Designing a minibinder against phosphoribosyl-ATP pyrophosphatase

The binder covered a mostly helical surface of phosphoribosyl-ATP pyrophosphatase, a histidine biosynthesis enzyme, here from Gammaproteobacteria. This surface had arginine and lysine side chains toward either end, with glutamates, a threonine and leucines between them. All structures and binding effects described here were computed, and none was measured.

Target sequence: MDALASLPHHGGADRPGYPGSDQRVRWRSVSVHRRGITLNIIEALTEVLQARRAADPDSSYVASLYARGLNKMLEKVGEEATEVLLAAKDHGRPGVDPTALEQEVADLWFHCMVVLVHLDVPPQQVLETLAARFGISGHEEKRNRHTA

Starting binder, 75 residues: VGVSPEVAARVRSLLKSHSRLVDDAGPPDDAFNSLMGLVGEFQAAVVADDPEGQPAALDRVDRRLSEVEREMAAQ

Predicted structure:
């Protein structure tokens, strides 16, 4: 039973990767339903991180990070970046969990989002920065045919 | 060209010690900045696949952690 098969999605990504489906995941289209509102995952996580800013430090991990301050958050970013490097060097070796790299990358992204929210930079602005760069030389996406 | 198991275990141990140090009273900014910079030197050695540079960078992290712990305890 694949958990992805139970999620609403548009089908089809640009890259193959999901067994039993001819749809490809459209990364910008990943949606989370919450109280009748559809949010992309970055928006949904941002709301959680915002709510934790005023929470009791003992009530959650994120609330404890905010209470400890910026240097603690930056230490976590450095730690997760190190784990990503280690996991990437191991990836594909026999006996290595094939999901270890994505787990460490998720941890790195999460802690980067904590830093952004703490400093009042909306994480969605990072996506907009990346989107603005998309129209400049990317190897896999360079087949743009939008010239008029 | 992976990192040796010994180096990986050692950096994880040192990172845990660093995390505990930051959890407590926290080091002064100059000490924090120097520790983050030394971790960055290890990261660069991993990227470069430099097997001698990796433990050498960790020796510097270890020494600096010990210095900072002593400085914090001496107040």
């Amino acid at each position: 039973m694949d958990a992805l098969a139970s999620l609403p999605h548009h089908g089809g990504a640009d890259r193959p990767g999901y067994p039993g489906s001819d749809q490809r995941v459209r990364w910008r289209s990943v949606s989370v339903h919450r109280r009748g509102i559809t949010l992309n995952i970055i928006e949904a996580l941002t709301e959680v991180l915002q709510a934790r800013r005023a929470a009791d430090p003992d009530s959650s991990y994120v609330a404890s990070l905010y209470a400890r301050g910026l240097n603690k958050m930056l230490e976590k970013v450095g730690e997760e970046a190190t784990e990503v490097l280690l996991a990437a060097k191991d990836h594909g070796r026999p006996g290595v969990d094939p999901t270890a790299l994505e787990q460490e990358v998720a941890d790195l992204w999460f802690h980067c989002m904590v830093v952004l929210v703490h400093l009042d930079v909306p994480p969605q602005q990072v996506l907009e920065t990346l989107a603005a760069r998309f129209g400049i030389s990317g190897h896999e996406e360079k087949r743009n045919r939008h010239t008029a | 060209v992976g990192v040796s198991p010994e180096v990986a275990a050692r950096v994880r141990s040192l990172l845990k010690s660093h995390s505990r140090l930051v959890d407590d009273a926290g080091p002064p900014d100059d000490a924090f900045n120097s520790l983050m910079g030394l971790v960055g030197e290890f990261q660069a050695a991993v990227v470069a696949d430099d097997p001698e540079g990796q433990p050498a960078a960790l020796d510097r992290v270890d020494r600096r952690l010990s210095e900072v712990e002593r400085e914090m305890a001496a107040q």

In the starting model, the binder's first two helices and nearby loops lay along the target from R68 to K89. Each design below made one or more swaps in the current lead, the best binder up to that point. All swaps refer to binder positions.

Design 1. V3M/R12F/D23W changed three contact residues of the starting binder. V3, in the N-terminal loop, had rested against target L86, while R12 in helix 1 had formed a salt bridge with target E83, and D23, in the loop after that helix, had paired with target R68 and K72. Predicted binding was weaker, and the swaps were dropped. The model could not place the variant reliably. Replacing charged residues with aromatic ones probably cost the salt bridges, although the loss could not be assigned to any one swap.

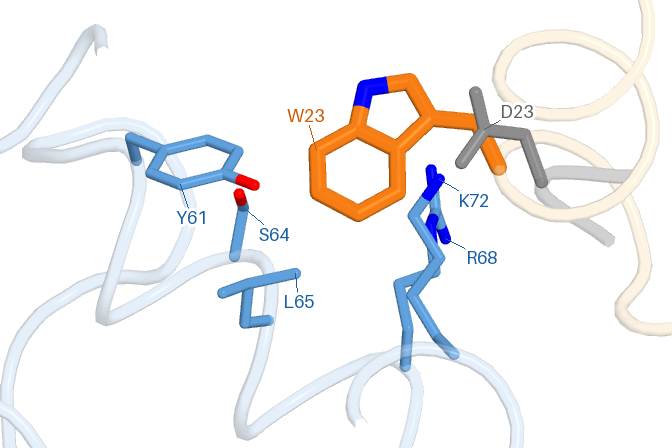
D23W is shown with target R68 and K72 among its neighbours; in all close-ups the old side chain is gray, the new one orange and target residues blue. These views use one predicted model apiece and draw its polar contacts as dashes; the description keeps to bonds found in a majority of the models.

Design 2. L14I/H18M/L21F lay entirely in helix 1, where H18 had leaned on target E75 and neither leucine had made lasting contact with the target. Predicted binding was about the same, so the starting binder remained the lead. M18 only grazed E75, I14 and F21 stayed off the interface, and binder F32 picked up a contact with target L74. Either the histidine's packing mattered little or the other changes made up for it.

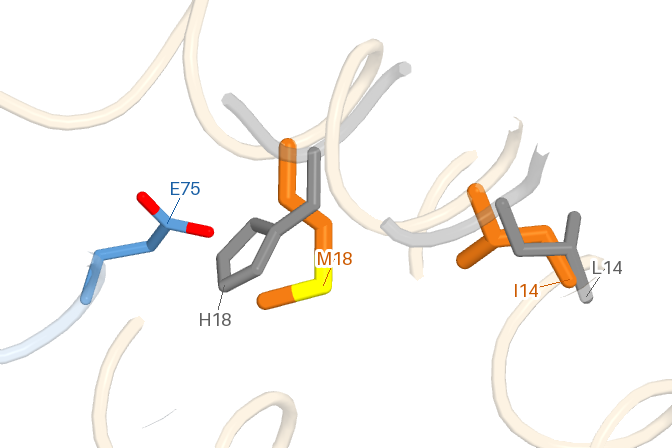
H18M and L14I are shown with target E75.

Design 3. D23T, on its own, replaced the loop aspartate that had formed salt bridges with target R68 and K72. The model registered no real change in binding, and the lead kept D23. Threonine, which has no charge, merely brushed R68. These salt bridges therefore seemed dispensable, perhaps because exposed ion pairs gain little over their interactions with water. That made the missing charge at position 23 a less likely cause of the result in design 1.

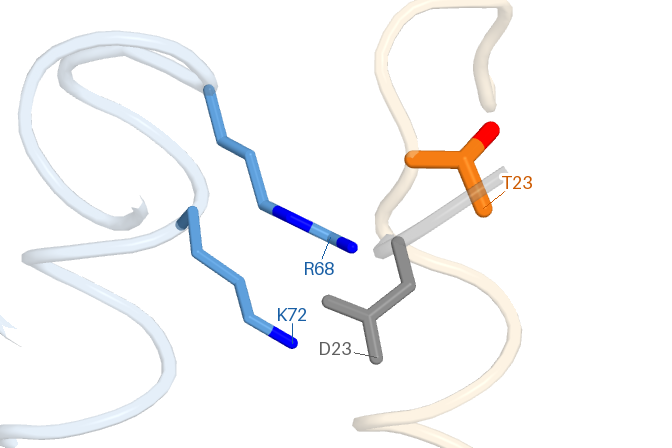
D23T is shown with target R68 and K72.

Design 4. G2S added a small polar side chain to the N-terminal loop, where the glycine had made only glancing contact with target K89. The result was a predicted gain, and this design became the current lead. S2 hydrogen bonded to the backbone of target K89 and to D90 and R93, and it also lay against R93. A hydroxyl can both donate and accept hydrogen bonds, which probably suited this mix of charges and helped secure the binder's end.

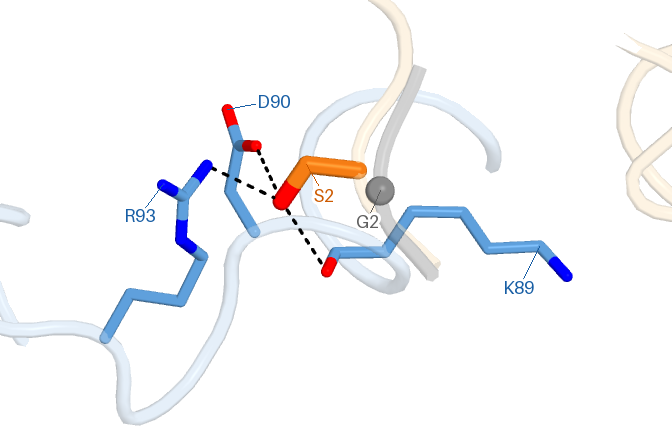
G2S is shown with target K89, D90 and R93.

Design 5. V22R/V46I/D49T altered both ends of the interface. Loop residue V22 had sat against target K72 and E75; V46 in helix 2 had packed against target K89 and hydrogen bonded to it through the backbone; and D49, in the next loop, had formed a salt bridge with the same lysine. Predicted binding was far weaker, and none of the swaps was kept. No dependable pose emerged. Arginine may have been repelled by K72, or the paired changes may have loosened the hold on K89, but these possibilities were not separated.

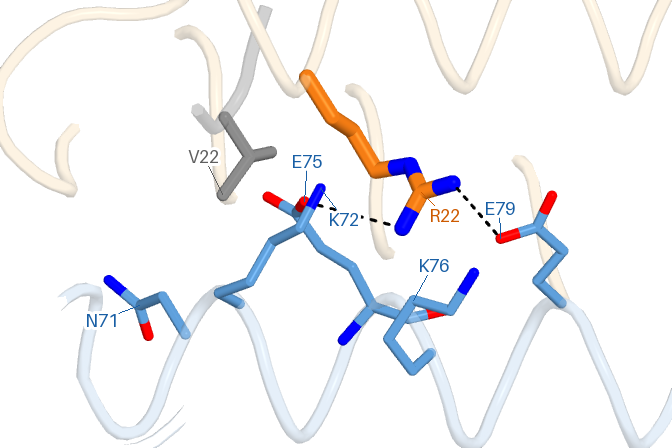
V22R is shown with target N71, K72, E75, K76 and E79.

Design 6. G26Q fell in the loop between helices 1 and 2, at a glycine with no persistent target contact. By the model, the variant was about as likely to bind as the current lead, which stayed in place. Q26 did not engage the target either, so its amide apparently had no partner there within reach.

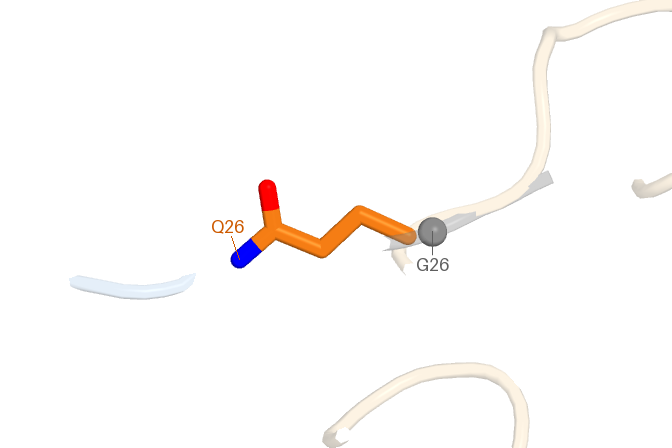
G26Q is shown with no target residue near enough to draw.

Design 7. Q43Y replaced a helix 2 glutamine that had hydrogen bonded to target T82 and lain against L85. A large predicted loss followed, and Q43 was retained. The model found no convincing arrangement for the complex. Glutamine is slender and flexible, with an amide suited to the threonine hydroxyl, whereas a rigid tyrosine ring probably could neither fit this close to the target helix nor reproduce that bond.

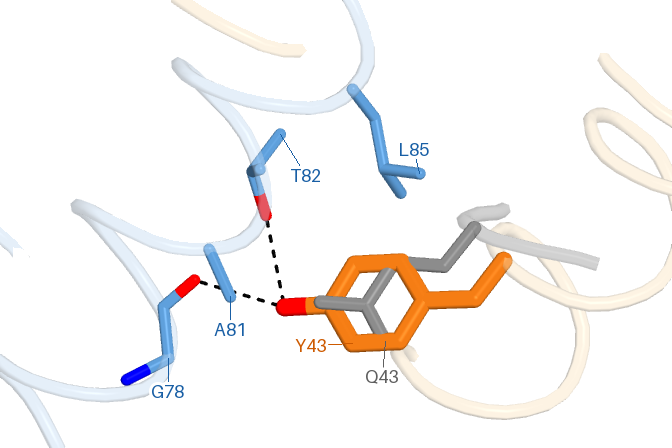
Q43Y is shown with target G78, A81, T82 and L85.

Design 8. S19Y enlarged a helix 1 serine that had hydrogen bonded to target K72 and E75, with a further backbone bond to K72. The variant was less likely to bind, by the model, and was set aside. Y19 preserved the backbone bond and lay across K72, E75 and K76, but the side-chain hydrogen bonds were gone. Extra packing seemed a poor exchange for a small, well-placed hydroxyl among these charged residues.

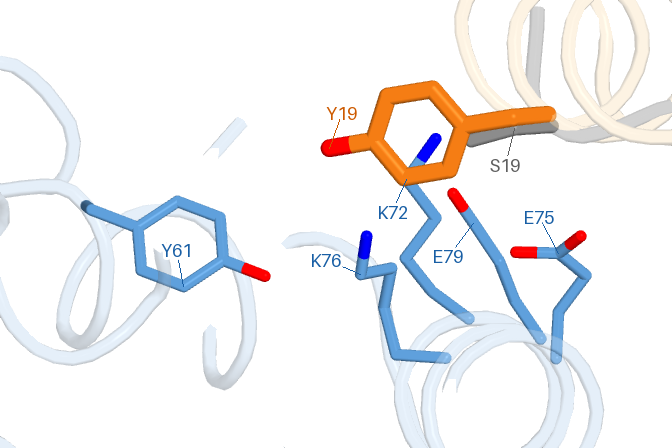
S19Y is shown with target residues including K72, E75 and K76.

Design 9. V1A trimmed the binder's first residue, which had only skimmed target K89. Predicted binding held level, and the swap was not adopted. A1 made the same marginal contact, suggesting that the valine side chain had contributed little at this chain end.

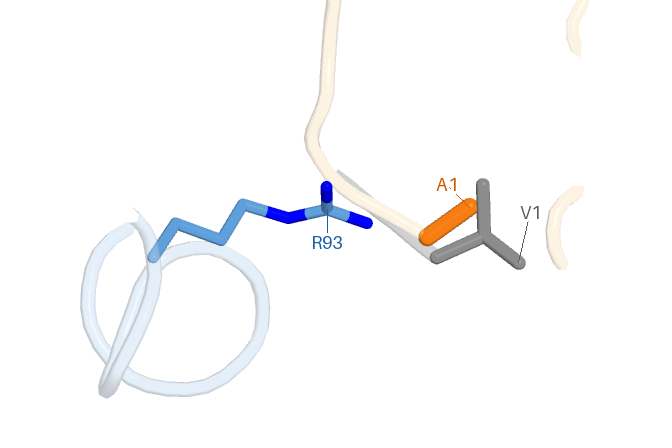
V1A is shown with target R93.

Design 10. S19Y/D23M/D49E combined the tyrosine with swaps at two loop aspartates. S19 had hydrogen bonded to target K72 and E75, D23 had lain against R68 and paired with R68 and K72, and D49 had paired with K89. The model made this variant much less likely to bind, so the lead was unchanged. Its position on the target was uncertain. The drop exceeded that for S19Y alone, implying a further cost from one or both aspartate swaps in this setting. Glutamate kept the charge at position 49, though its extra length may have misplaced it.

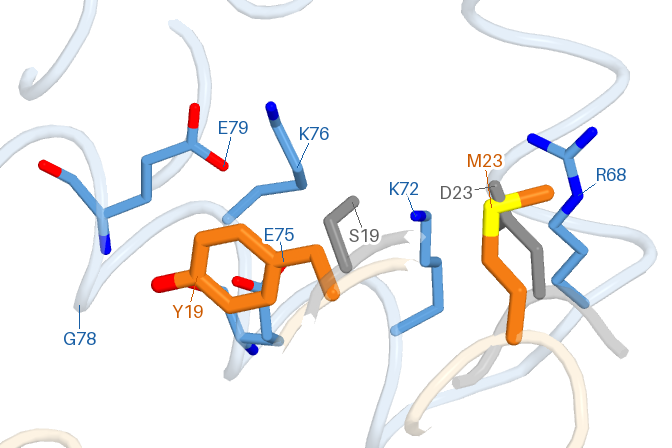
S19Y and D23M are laid onto the earlier design's pose, with target residues including R68, K72 and E75.

Design 11. R12Y changed only the helix 1 arginine that had packed against target E83 and formed a salt bridge with it. This brought a predicted loss, and the lead kept its arginine. Y12 scarcely reached E83, and a new contact between binder V11 and target L86 did not compensate. The likely cause was the removal of a positive charge opposite the glutamate, which the R12F swap in design 1 had also done.

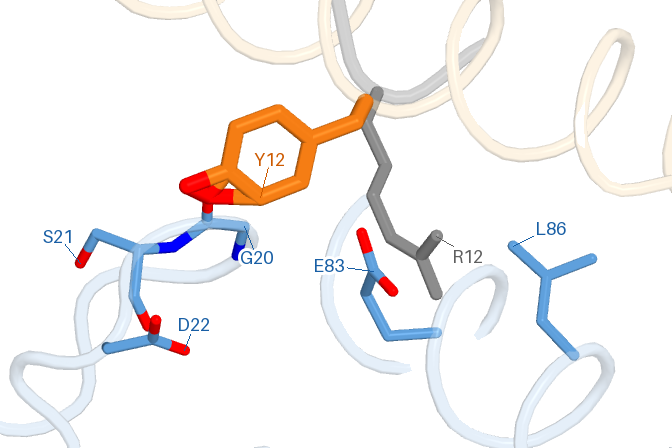
R12Y is shown with target residues including E83 and L86.

Design 12. R12I put a branched hydrocarbon in place of the same arginine, the salt-bridge partner of target E83. Binding was predicted to be much weaker, and the swap was discarded. The binder no longer had a well-defined placement. Isoleucine lacks arginine's charge and reach, and unlike tyrosine it offers no polar group to a carboxylate, which may explain the larger drop.

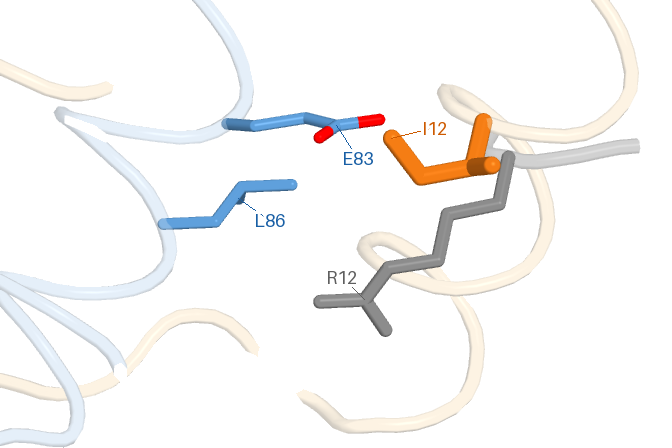
R12I is shown with target E83 and L86.

Design 13. V22F introduced an aromatic ring at the loop valine that had rested on target K72 and E75. There was no appreciable predicted gain or loss, and V22 stayed. F22 kept those contacts and extended to target N71. The site evidently had room for a larger nonpolar group, but covering more of this polar surface seemed to add little.

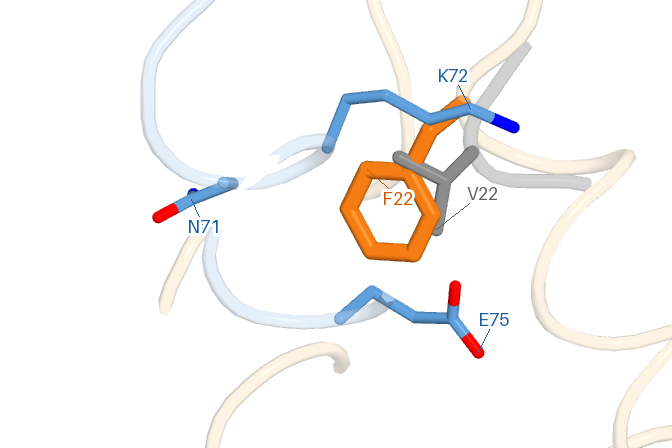
V22F is shown with target N71, K72 and E75.

Design 14. V46N exchanged the helix 2 valine, which had met target K89 through packing and a backbone hydrogen bond, for a polar residue of similar size. Predicted binding was far weaker, leaving the lead as it was. No trustworthy pose was obtained. Valine probably suited the hydrocarbon stem of K89 and the nearby target leucines, where an amide would lose its water without finding good partners. Asparagine also tends to destabilize helices.

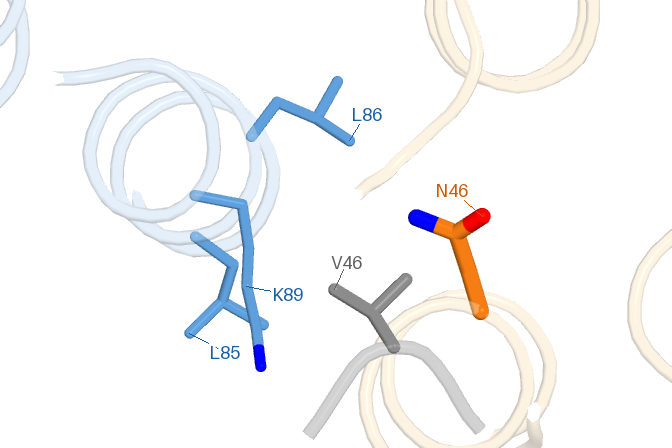
V46N is laid onto the earlier design's pose, with target L85, L86 and K89.

Design 15. L15Q/V61L/E69Q changed a helix 1 leucine that had lain against target E79 and T82, along with two helix 3 residues that had no regular target contact. Predicted binding was stronger, and all three swaps passed into the new lead. Q15 kept the packing and added a hydrogen bond to T82, while L61 and Q69 remained off the interface. Elsewhere, binder V11 met target T82, binder V22 met target N71, and binder Q43 hydrogen bonded to the backbone of target G78. An amide plausibly suited this polar patch better than leucine, but L15Q was never tried alone, and the helix 3 swaps could have acted through the binder's fold.

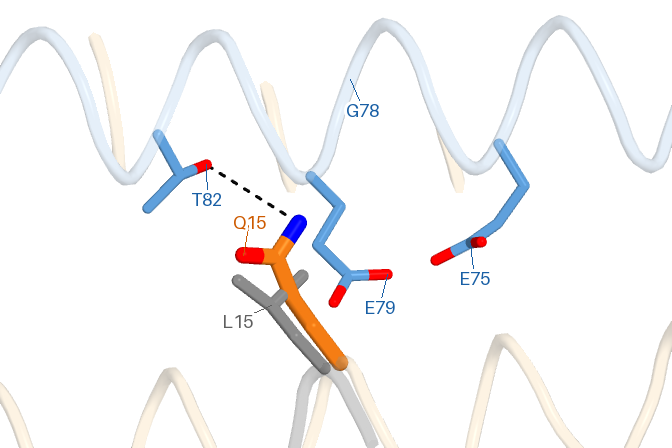
L15Q is shown with target E75, G78, E79 and T82.

Design 16. S2G/Q43E/V46K restored the original glycine and placed two charges in helix 2. S2 had hydrogen bonded to target K89, D90 and R93; Q43 had bonded to G78 and T82 and rested on L85; and V46 had held K89. The outcome was a large predicted loss, and the previous lead stood. The model could not settle on a pose. Each swap had a plausible cost, though none was isolated: glycine lacked the hydroxyl, glutamate could not donate a hydrogen bond to a backbone carbonyl, and lysine brought a like charge close to K89.

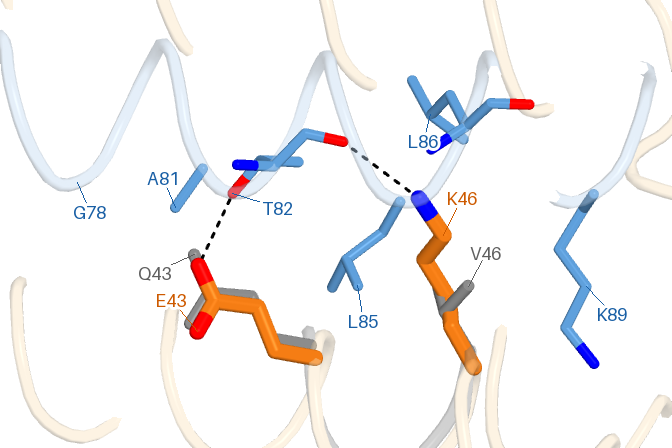
Q43E and V46K are shown with target residues including G78, T82, L85 and K89.

Design 17. V47A shortened a helix 2 valine that had packed against target L85 and made a backbone hydrogen bond to K89. By the model, this variant was more likely to bind, and it took over as the current lead. A47 kept the backbone bond but gave up the L85 contact, so the contacts did not explain the gain. Alanine's stronger preference for helices, or relief of crowding, may have contributed.

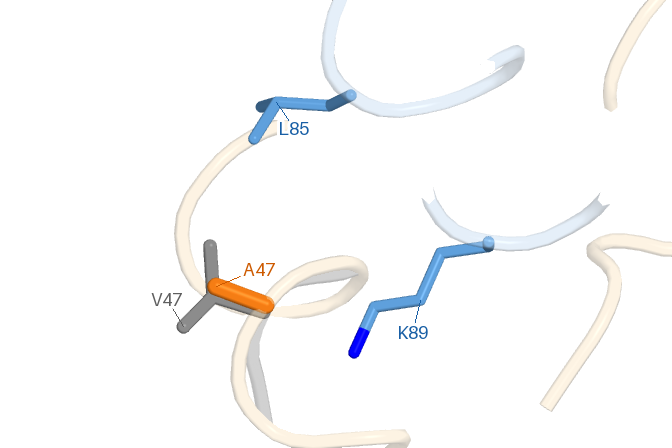
V47A is shown with target L85 and K89.

Design 18. P55A replaced a helix 3 proline that had made no sustained contact with the target. Predicted binding was essentially unchanged, and the proline was kept. A55 also stayed clear of the interface, and any added backbone freedom had no evident effect.

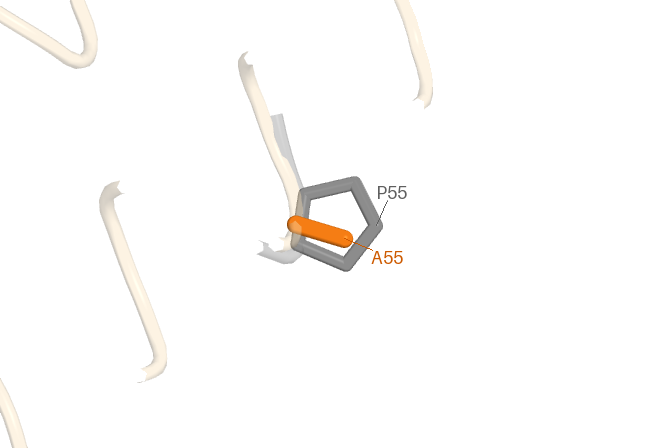
P55A is shown with no target residue near enough to draw.

Design 17 was the best overall, carrying G2S/L15Q/V47A/V61L/E69Q. Its predicted binding was far stronger than that of the starting binder, and its interface was modelled with confidence.

Final binder: VSVSPEVAARVRSLQKSHSRLVDDAGPPDDAFNSLMGLVGEFQAAVAADDPEGQPAALDRLDRRLSEVQREMAAQ

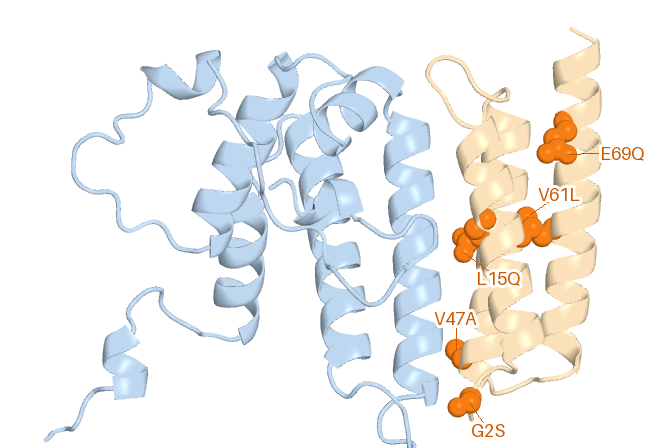
The final complex is shown with the target pale blue, the binder pale orange and side chains that differ from the start as orange spheres.

Against this target, the predictions favored a long, positively charged side chain at binder position 12, opposite target E83, and small hydroxyl groups at position 2, by D90 and R93, and position 19, by K72 and E75. Around target T82 they favored slender amides: Q43, which also reached G78 and L85, and more tentatively Q15. At target K89, the preferred arrangement was nonpolar V46 beside a small A47. Binder D49 supplied a salt bridge there, and although it was never changed alone, both designs that replaced it had large predicted losses.

The predictions argued against uncharged residues at position 12, tyrosine at 19 or 43, and polar side chains at 46. They were indifferent to threonine at 23, phenylalanine at 22, and the single swaps at 1, 26 and 55. Overall, the model favored well-placed hydrogen bonds and compact packing along this surface, and gave no reward for adding aromatic bulk.